# Fitting a nanobody to a MobA-like NTP transferase domain

A protein surface that mixes hydrophobic side chains, charged groups and exposed backbone sets a binder conflicting demands. It must cover the nonpolar atoms while compensating any polar groups that it strips of water. The site considered here, on a MobA-like NTP transferase domain-containing protein from Alphaproteobacteria, spreads such a mixture across helices, strands and loops.

Target sequence: MRTEHIAAVLLAAGTSSRFGEEDKLMATLRGKPMAAHVLETVASMAFAELVAVTRPIDDAPVLHRKLDRRGYSIIVNDRPQDGMSGSIVRAVRHVLPNRDVRGILICLADMPDVPQTHYNHICLAAEDIRSVVASTDGFSSSPPAFIGRKHFPELLALRGDQGARALLSHGLQIEAPAGILRDIDTPDDLATAG

Starting nanobody: EVQLVESGGGVVQPGRSLRLSCAASGFTLLSYAMHWVRQAPGKGLEWIGYIVNSRYIKYNPSLKSLVTISRDDSTNTLYLQMNSLRAEDTAIYYCAKSNIVPPSGNNLGGIDYWGKGTLVTVSS

Folding the sequences together gives this model.
Amino acid sequence: MRTEHIAAVLLAAGTSSRFGEEDKLMATLRGKPMAAHVLETVASMAFAELVAVTRPIDDAPVLHRKLDRRGYSIIVNDRPQDGMSGSIVRAVRHVLPNRDVRGILICLADMPDVPQTHYNHICLAAEDIRSVVASTDGFSSSPPAFIGRKHFPELLALRGDQGARALLSHGLQIEAPAGILRDIDTPDDLATAG
Amino acid sequence: EVQLVESGGGVVQPGRSLRLSCAASGFTLLSYAMHWVRQAPGKGLEWIGYIVNSRYIKYNPSLKSLVTISRDDSTNTLYLQMNSLRAEDTAIYYCAKSNIVPPSGNNLGGIDYWGKGTLVTVSS
Repeated sequence: MRTEHIAAVLLAAGTSSRFGEEDKLMATLRGKPMAAHVLETVASMAFAELVAVTRPIDDAPVLHRKLDRRGYSIIVNDRPQDGMSGSIVRAVRHVLPNRDVRGILICLADMPDVPQTHYNHICLAAEDIRSVVASTDGFSSSPPAFIGRKHFPELLALRGDQGARALLSHGLQIEAPAGILRDIDTPDDLATAG
Repeated sequence: EVQLVESGGGVVQPGRSLRLSCAASGFTLLSYAMHWVRQAPGKGLEWIGYIVNSRYIKYNPSLKSLVTISRDDSTNTLYLQMNSLRAEDTAIYYCAKSNIVPPSGNNLGGIDYWGKGTLVTVSS
């Protein structure tokens, strides 16, 4: 599917107690903030709409400025206990009125090693509004993932993270090279990625 | 019930072309990576290529110039076009279904369903 029919959804509202008091997404990785790797790559790919789900501006002012400069529509999730599904529901509600959008690409801000070619493979494998295309490391399904518009009612009904994982696991799986799907959760993860 | 039925095999002269068909039932080709794989007499499996859709096709580099994979979504049928056939192309040809798209086609472990195969014999 051409990216002009896809809304990119960047999930950036999570917190990590494993990073202590510092903002994980703003930690420096290879000379720039961790989140900048994903948000800049995704912004360069000519999506129909750029959507980011973030913490409130008072909690993440630098991230809000970077997203705004790159043309993201910013949606606040101020209930981190709602998890990834709460962020997805908010993004889908925002995208639903946009009739040019035939599906969403879910991207995680804490996966800085995913190359543009992998995002392209996910989009390319999505045939139509019925498609579900996920990433796999050979063991489990994860974002980046395409979910066609036919599934938006199911996404709006999500409760907890199990429903989203089930939907991804039943889709087509694009196998990724080792390590590119790692998420950065701790300072040690960041130092290793370095 | 998932079924894959290959057809179009038979005896063909060297230098000729042949098109194999794979009729799929119980699922739509749209949602899967569809493979062609062959096995020559006394040899192991050789991956030919896979198709996800018309924009996402991958071939074994050693066969890329000799084969074309296509599909017809209206008839739910997978095709393998083979050109300039040689005696070494004699094999049983299988179509196969996977929900995993590998970075290369050498990993056949993601295939969850195999057709019965069709024999192609290239002989004078």

All structures and effects on binding described here are computed predictions, not laboratory measurements. Residues are numbered sequentially along each chain, without an antibody numbering scheme. Each round alters the best design so far, called the reference, and is judged against it.

At the start, the binder's second complementarity-determining loop (CDR2) meets the target's helical residues His121, Leu124 and Ala125. CDR3 runs along the target strand from Leu172 to Glu175, and CDR1 reaches the target's Glu127.

## 1. Arg55 to Lys

Swapping Arg55 to Lys in CDR2 leaves predicted binding essentially unchanged. The arginine sits near the target's Arg2, a like charge, while the lysine only grazes the target's Leu124. Both are positive, so any repulsion may simply persist. The starting design remains the reference.

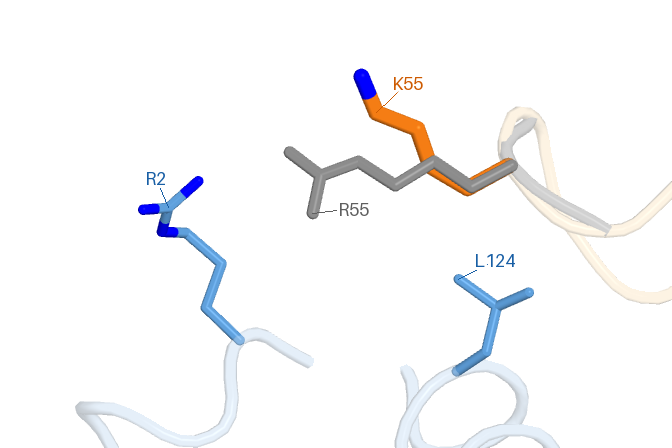
Arg55 to Lys, with the old side chain in gray, the new one in orange, and the target's Arg2 and Leu124 in blue. Here and below, any dashes link polar atoms that lie close in one sampled model; the text counts only contacts that most of the models share.

## 2. Asn53 to Leu

With Asn53 to Leu in CDR2, predicted affinity is far lower. Asparagine forms a hydrogen bond with the backbone of the target's Leu124, whereas the leucine variant cannot be placed reliably on the target. Leucine is similar in size but has no amide, suggesting that polarity matters here. The swap is discarded.

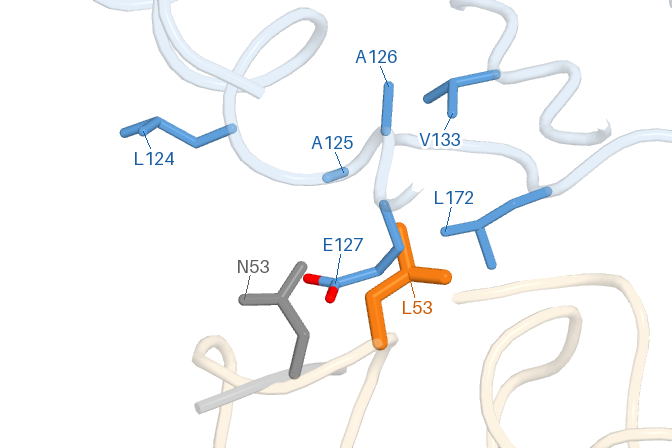
Asn53 to Leu beside target residues Leu124 to Glu127, Val133 and Leu172.

## 3. Tyr32 to Arg

Tyr32 to Arg in CDR1 makes little difference to predicted affinity. Either residue only brushes the target's Leu172, which probably explains why a positive charge can replace an aromatic ring. The reference keeps tyrosine.

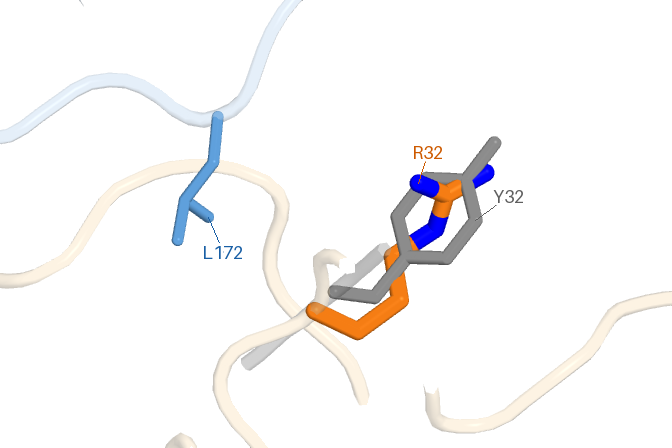
Tyr32 to Arg near the target's Leu172.

## 4. Ser104 to Asp

Changing Ser104 to Asp in CDR3 improves predicted binding. Serine has no consistent contact, and aspartate only skims the target's Pro177. The clearer changes lie elsewhere: the binder's Tyr56 gains a hydrogen bond to the target's His121, and the binder's Pro103 settles against that same histidine. Meanwhile, binder Ile100 loses its packing against target Gln173.

The benefit may therefore be indirect, with aspartate favoring a slightly different seating of the loop. This variant becomes the reference.

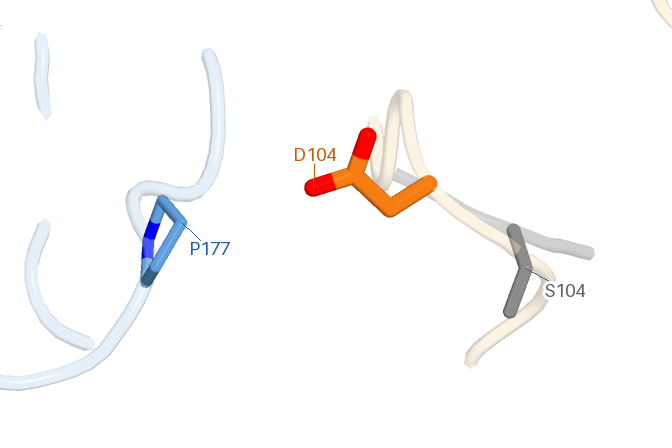
Ser104 to Asp near the target's Pro177, with the old binder superimposed on the new pose.

## 5. Asn53 to Leu and Arg55 to Met

Together, Asn53 to Leu and Arg55 to Met sharply reduce predicted binding. In the reference, Asn53 bonds to the target backbone at Leu124, and Arg55 lightly touches the target's Met1, Arg2 and Leu124. The variant yields no dependable complex and is dropped. Round 2 suggests that leucine could account for the loss, but methionine's own effect cannot be separated.

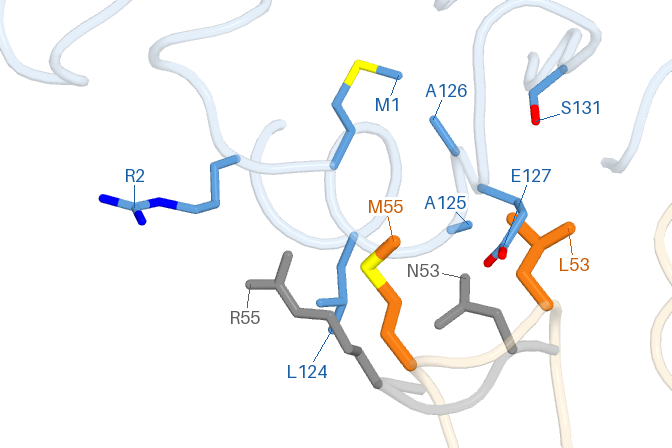
Asn53 to Leu and Arg55 to Met, overlaid on the earlier pose near target residues including Met1, Arg2, Leu124 and Glu127.

## 6. Ser31 to Asn

After Ser31 to Asn in CDR1, predicted binding is about the same. Both small polar residues make only glancing contact with the target's Leu172, so the amide seems to find nothing useful. Serine stays.

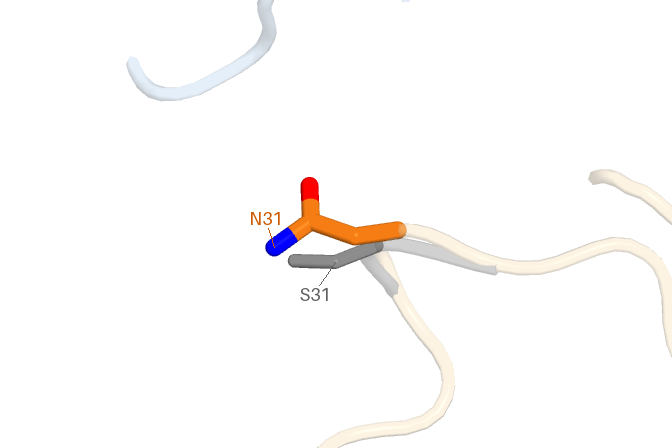
Ser31 to Asn, with no target residue near enough to be shown.

## 7. Asn53 to Phe

Asn53 to Phe gives much lower predicted affinity. Phenylalanine's side chain cannot reproduce the hydrogen bond to the backbone of target Leu124, and the binder's placement becomes uncertain. The ring may also crowd the site, although the missing amide better explains why leucine fares poorly too. Asparagine is retained.

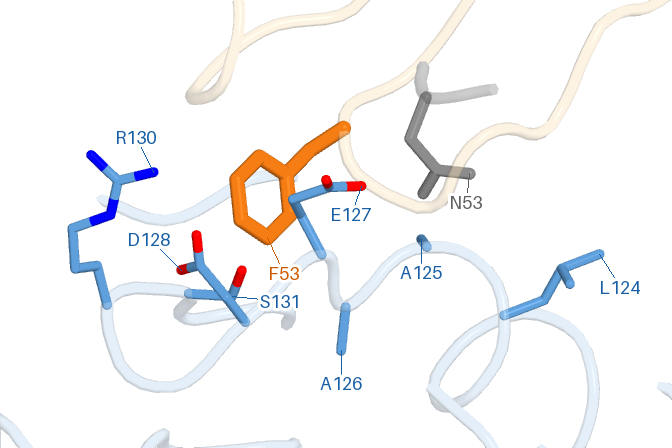
Asn53 to Phe, overlaid on the earlier pose beside target residues Leu124 to Asp128, Arg130 and Ser131.

## 8. Tyr56 to Met

Swapping Tyr56 to Met in CDR2 reduces predicted binding. Tyrosine lies against the target's His121, Leu124 and Ala125 and hydrogen-bonds to the histidine. Methionine keeps only the Ala125 contact. In CDR3, Pro103 also parts from target His121, and Asn107 loses a hydrogen bond to target Glu175.

New packing by the binder's Arg55 and Ile100, against target Leu124 and Gln173 respectively, does not compensate. A flexible chain probably covers this helix less well than a broad ring, and the reference stands.

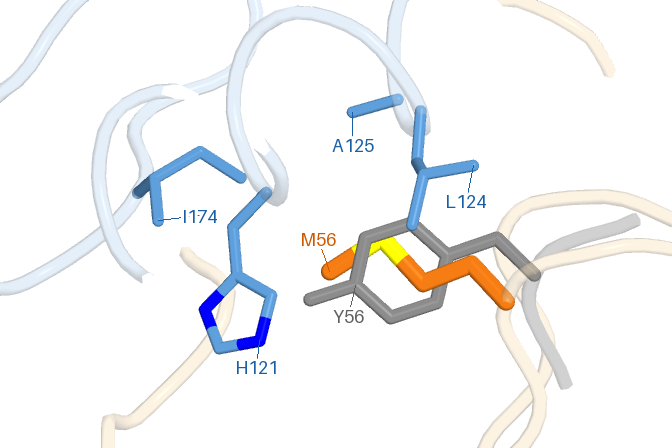
Tyr56 to Met with the target's His121, Leu124, Ala125 and Ile174.

## 9. Asn53 to Leu

Asn53 to Leu, now made alone in the reference carrying Asp104, greatly reduces predicted binding. As in round 2, the amide that bonds to target Leu124 is gone and no convincing pose emerges. Whatever Asp104 contributes does not appear to replace it, and the swap is set aside.

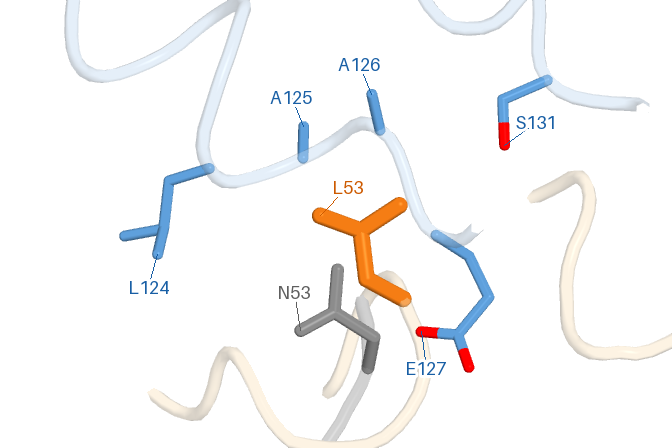
Asn53 to Leu, overlaid on the earlier pose beside target residues Leu124 to Glu127 and Ser131.

## 10. Val52 to Gln

With Val52 to Gln in CDR2, predicted affinity is much lower. Valine rests against the target's Ala125, while the glutamine variant has no well-defined position on the target. A longer, polar side chain probably fits badly against this small hydrophobic surface, where its amide could be buried without a partner. Valine stays.

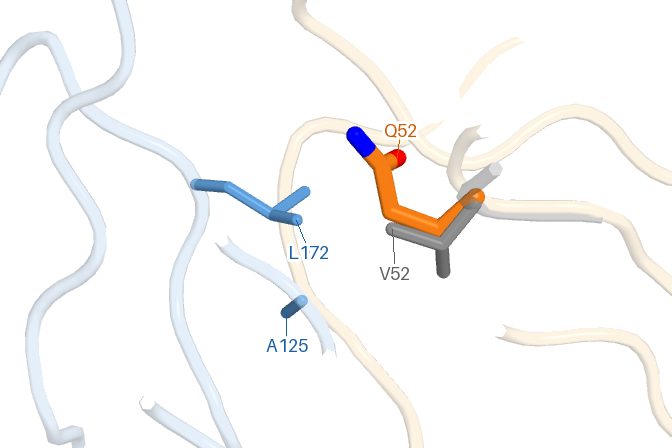
Val52 to Gln, overlaid on the earlier pose near the target's Ala125 and Leu172.

## 11. Ala33 to Tyr

Ala33 to Tyr in CDR1 strongly reduces predicted binding. Alanine only just reaches the target's Leu172, and with tyrosine the complex is no longer modelled with confidence. The likely cause is a lack of room for the ring, since a lightly contacting residue can still occupy a tight space. The reference keeps alanine.

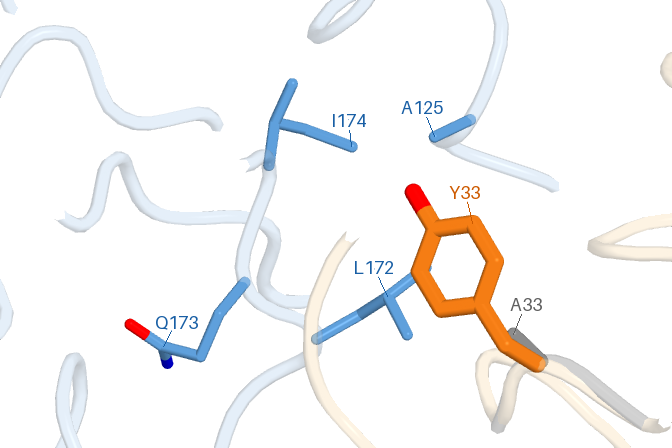
Ala33 to Tyr, overlaid on the earlier pose near the target's Ala125, Leu172, Gln173 and Ile174.

## 12. Tyr56 to Val

Changing Tyr56 to Val makes predicted affinity far lower. Valine still meets the target's Leu124 and Ala125 but loses both packing and hydrogen bonding with His121. As with methionine, the binder's Pro103 leaves that histidine and its Asn107 loses the bond to target Glu175. Binder residues Val52, Arg55 and Ile100 gain packing against target Leu172, Leu124 and Gln173, respectively.

Both replacements give up His121, suggesting that tyrosine's reach matters, though the contacts do not explain why valine costs more. Tyrosine is kept.

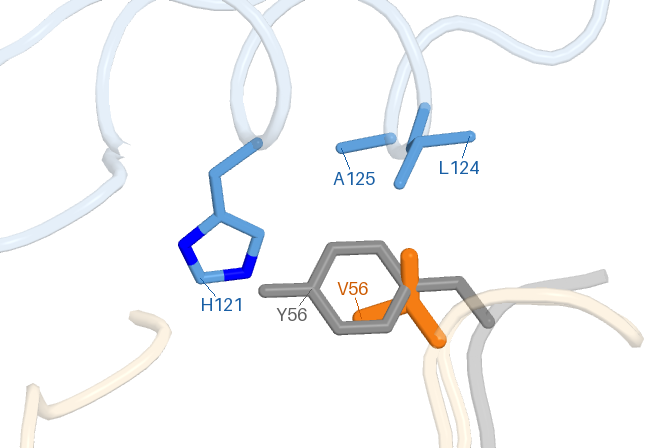
Tyr56 to Val with the target's His121, Leu124 and Ala125.

## 13. Asn99 to Gln

Asn99 to Gln in CDR3 gives higher predicted affinity. Asparagine pairs with the target's Gln173 through a hydrogen bond between their backbones. Glutamine preserves this bond, nestles against Gln173 and adds hydrogen bonds to the target backbone at Ser169 and Gly171. Its extra methylene group plausibly brings the amide within reach of them.

Elsewhere, the binder's Leu30 gains packing against target Arg130, and its Ile100 returns to Gln173. The bond from binder Asn107 to target Glu175 disappears, so that bond seems dispensable. Gln99 joins Asp104 in the new reference.

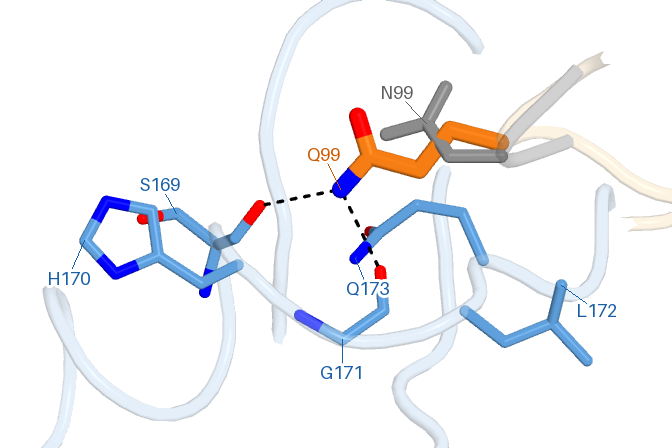
Asn99 to Gln alongside target residues Ser169 to Gln173.

## 14. Lys58 to Leu and Gly110 to Phe

Combining Lys58 to Leu in CDR2 with Gly110 to Phe in CDR3 improves predicted binding. Position 58 has no lasting target contact before or after. Gly110 has none either, but phenylalanine lies against the target's Glu175, possibly covering the nonpolar stem of its side chain. The binder's Ile100 loses its packing against that glutamate.

The ring is a plausible source of the gain, but neither swap is tested alone, so the credit belongs to the pair. Both enter the reference.

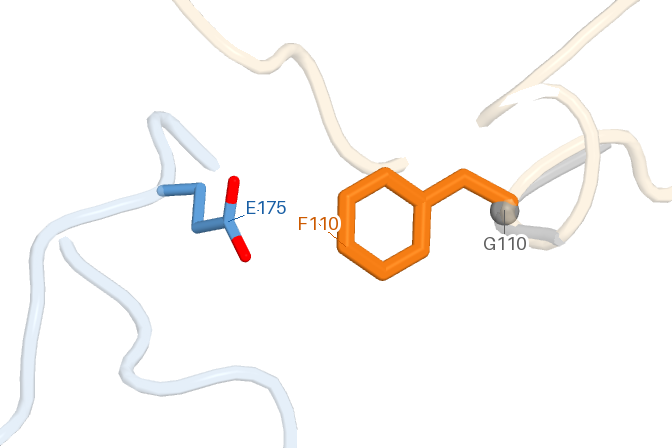
Gly110 to Phe beside the target's Glu175.

## 15. Phe110 to Glu

After Phe110 to Glu, predicted binding is severely reduced. The ring that rests against the target's Glu175 gives way to a carboxylate, and no reliable pose remains. Repulsion between the acids, added to lost packing, is a reasonable explanation, given that uncharged glycine is tolerated here. Phenylalanine stays.

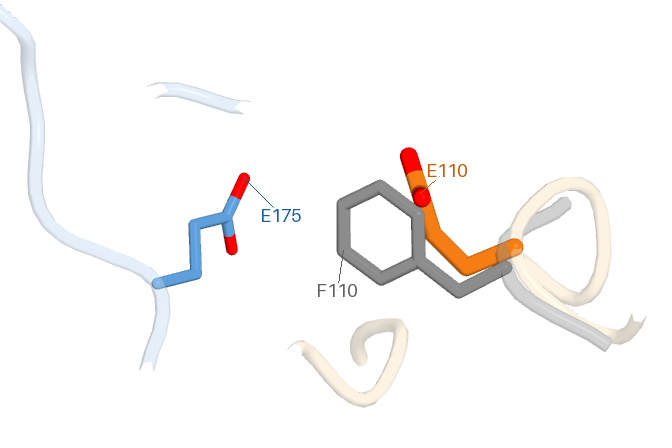
Phe110 to Glu, overlaid on the earlier pose beside the target's Glu175.

## What this target wants from a binder

The best design comes from round 14 and carries Lys58 to Leu, Asn99 to Gln, Ser104 to Asp and Gly110 to Phe. Its predicted affinity is far higher than that of the starting nanobody, and its interface is modelled confidently.

Final sequence: EVQLVESGGGVVQPGRSLRLSCAASGFTLLSYAMHWVRQAPGKGLEWIGYIVNSRYILYNPSLKSLVTISRDDSTNTLYLQMNSLRAEDTAIYYCAKSQIVPPDGNNLGFIDYWGKGTLVTVSS

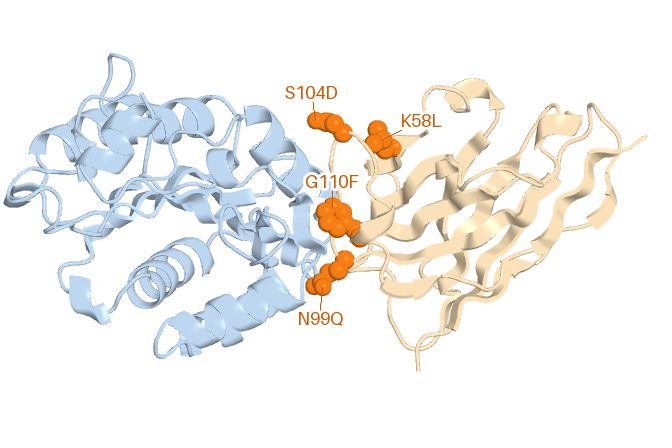
The final complex, with the target in pale blue, the binder in pale orange, and side chains that differ from the start as orange spheres.

Along the target strand, the predictions favor backbone pairing, with the binder's Gln99 bonding to Gln173 and its Val101 to Gln173 and Glu175. Position 99 benefits from an amide long enough to reach further target backbone. The binder's nonpolar Ile100, Val101, Pro103 and Phe110 cover the strand. Phe110 is favored in combination with Leu58, while Asp104 appears to help indirectly.

At the target helix, the predictions favor a compact hydrophobic residue at binder position 52, asparagine at 53 to bond with the backbone, and tyrosine at 56. In the final model, that tyrosine covers target Leu124 and Ala125, while binder Pro103 supplies the packing against target His121. Framework Arg71 forms a salt bridge with target Glu127, although the binder's like-charged Asp73 remains close by.

The swaps tried singly at binder positions 31, 32 and 55 bring no predicted benefit. The predictions argue against hydrophobic replacements at 53, a long polar chain at 52, a bulky ring at 33, smaller nonaromatic residues at 56 and a negative charge at 110.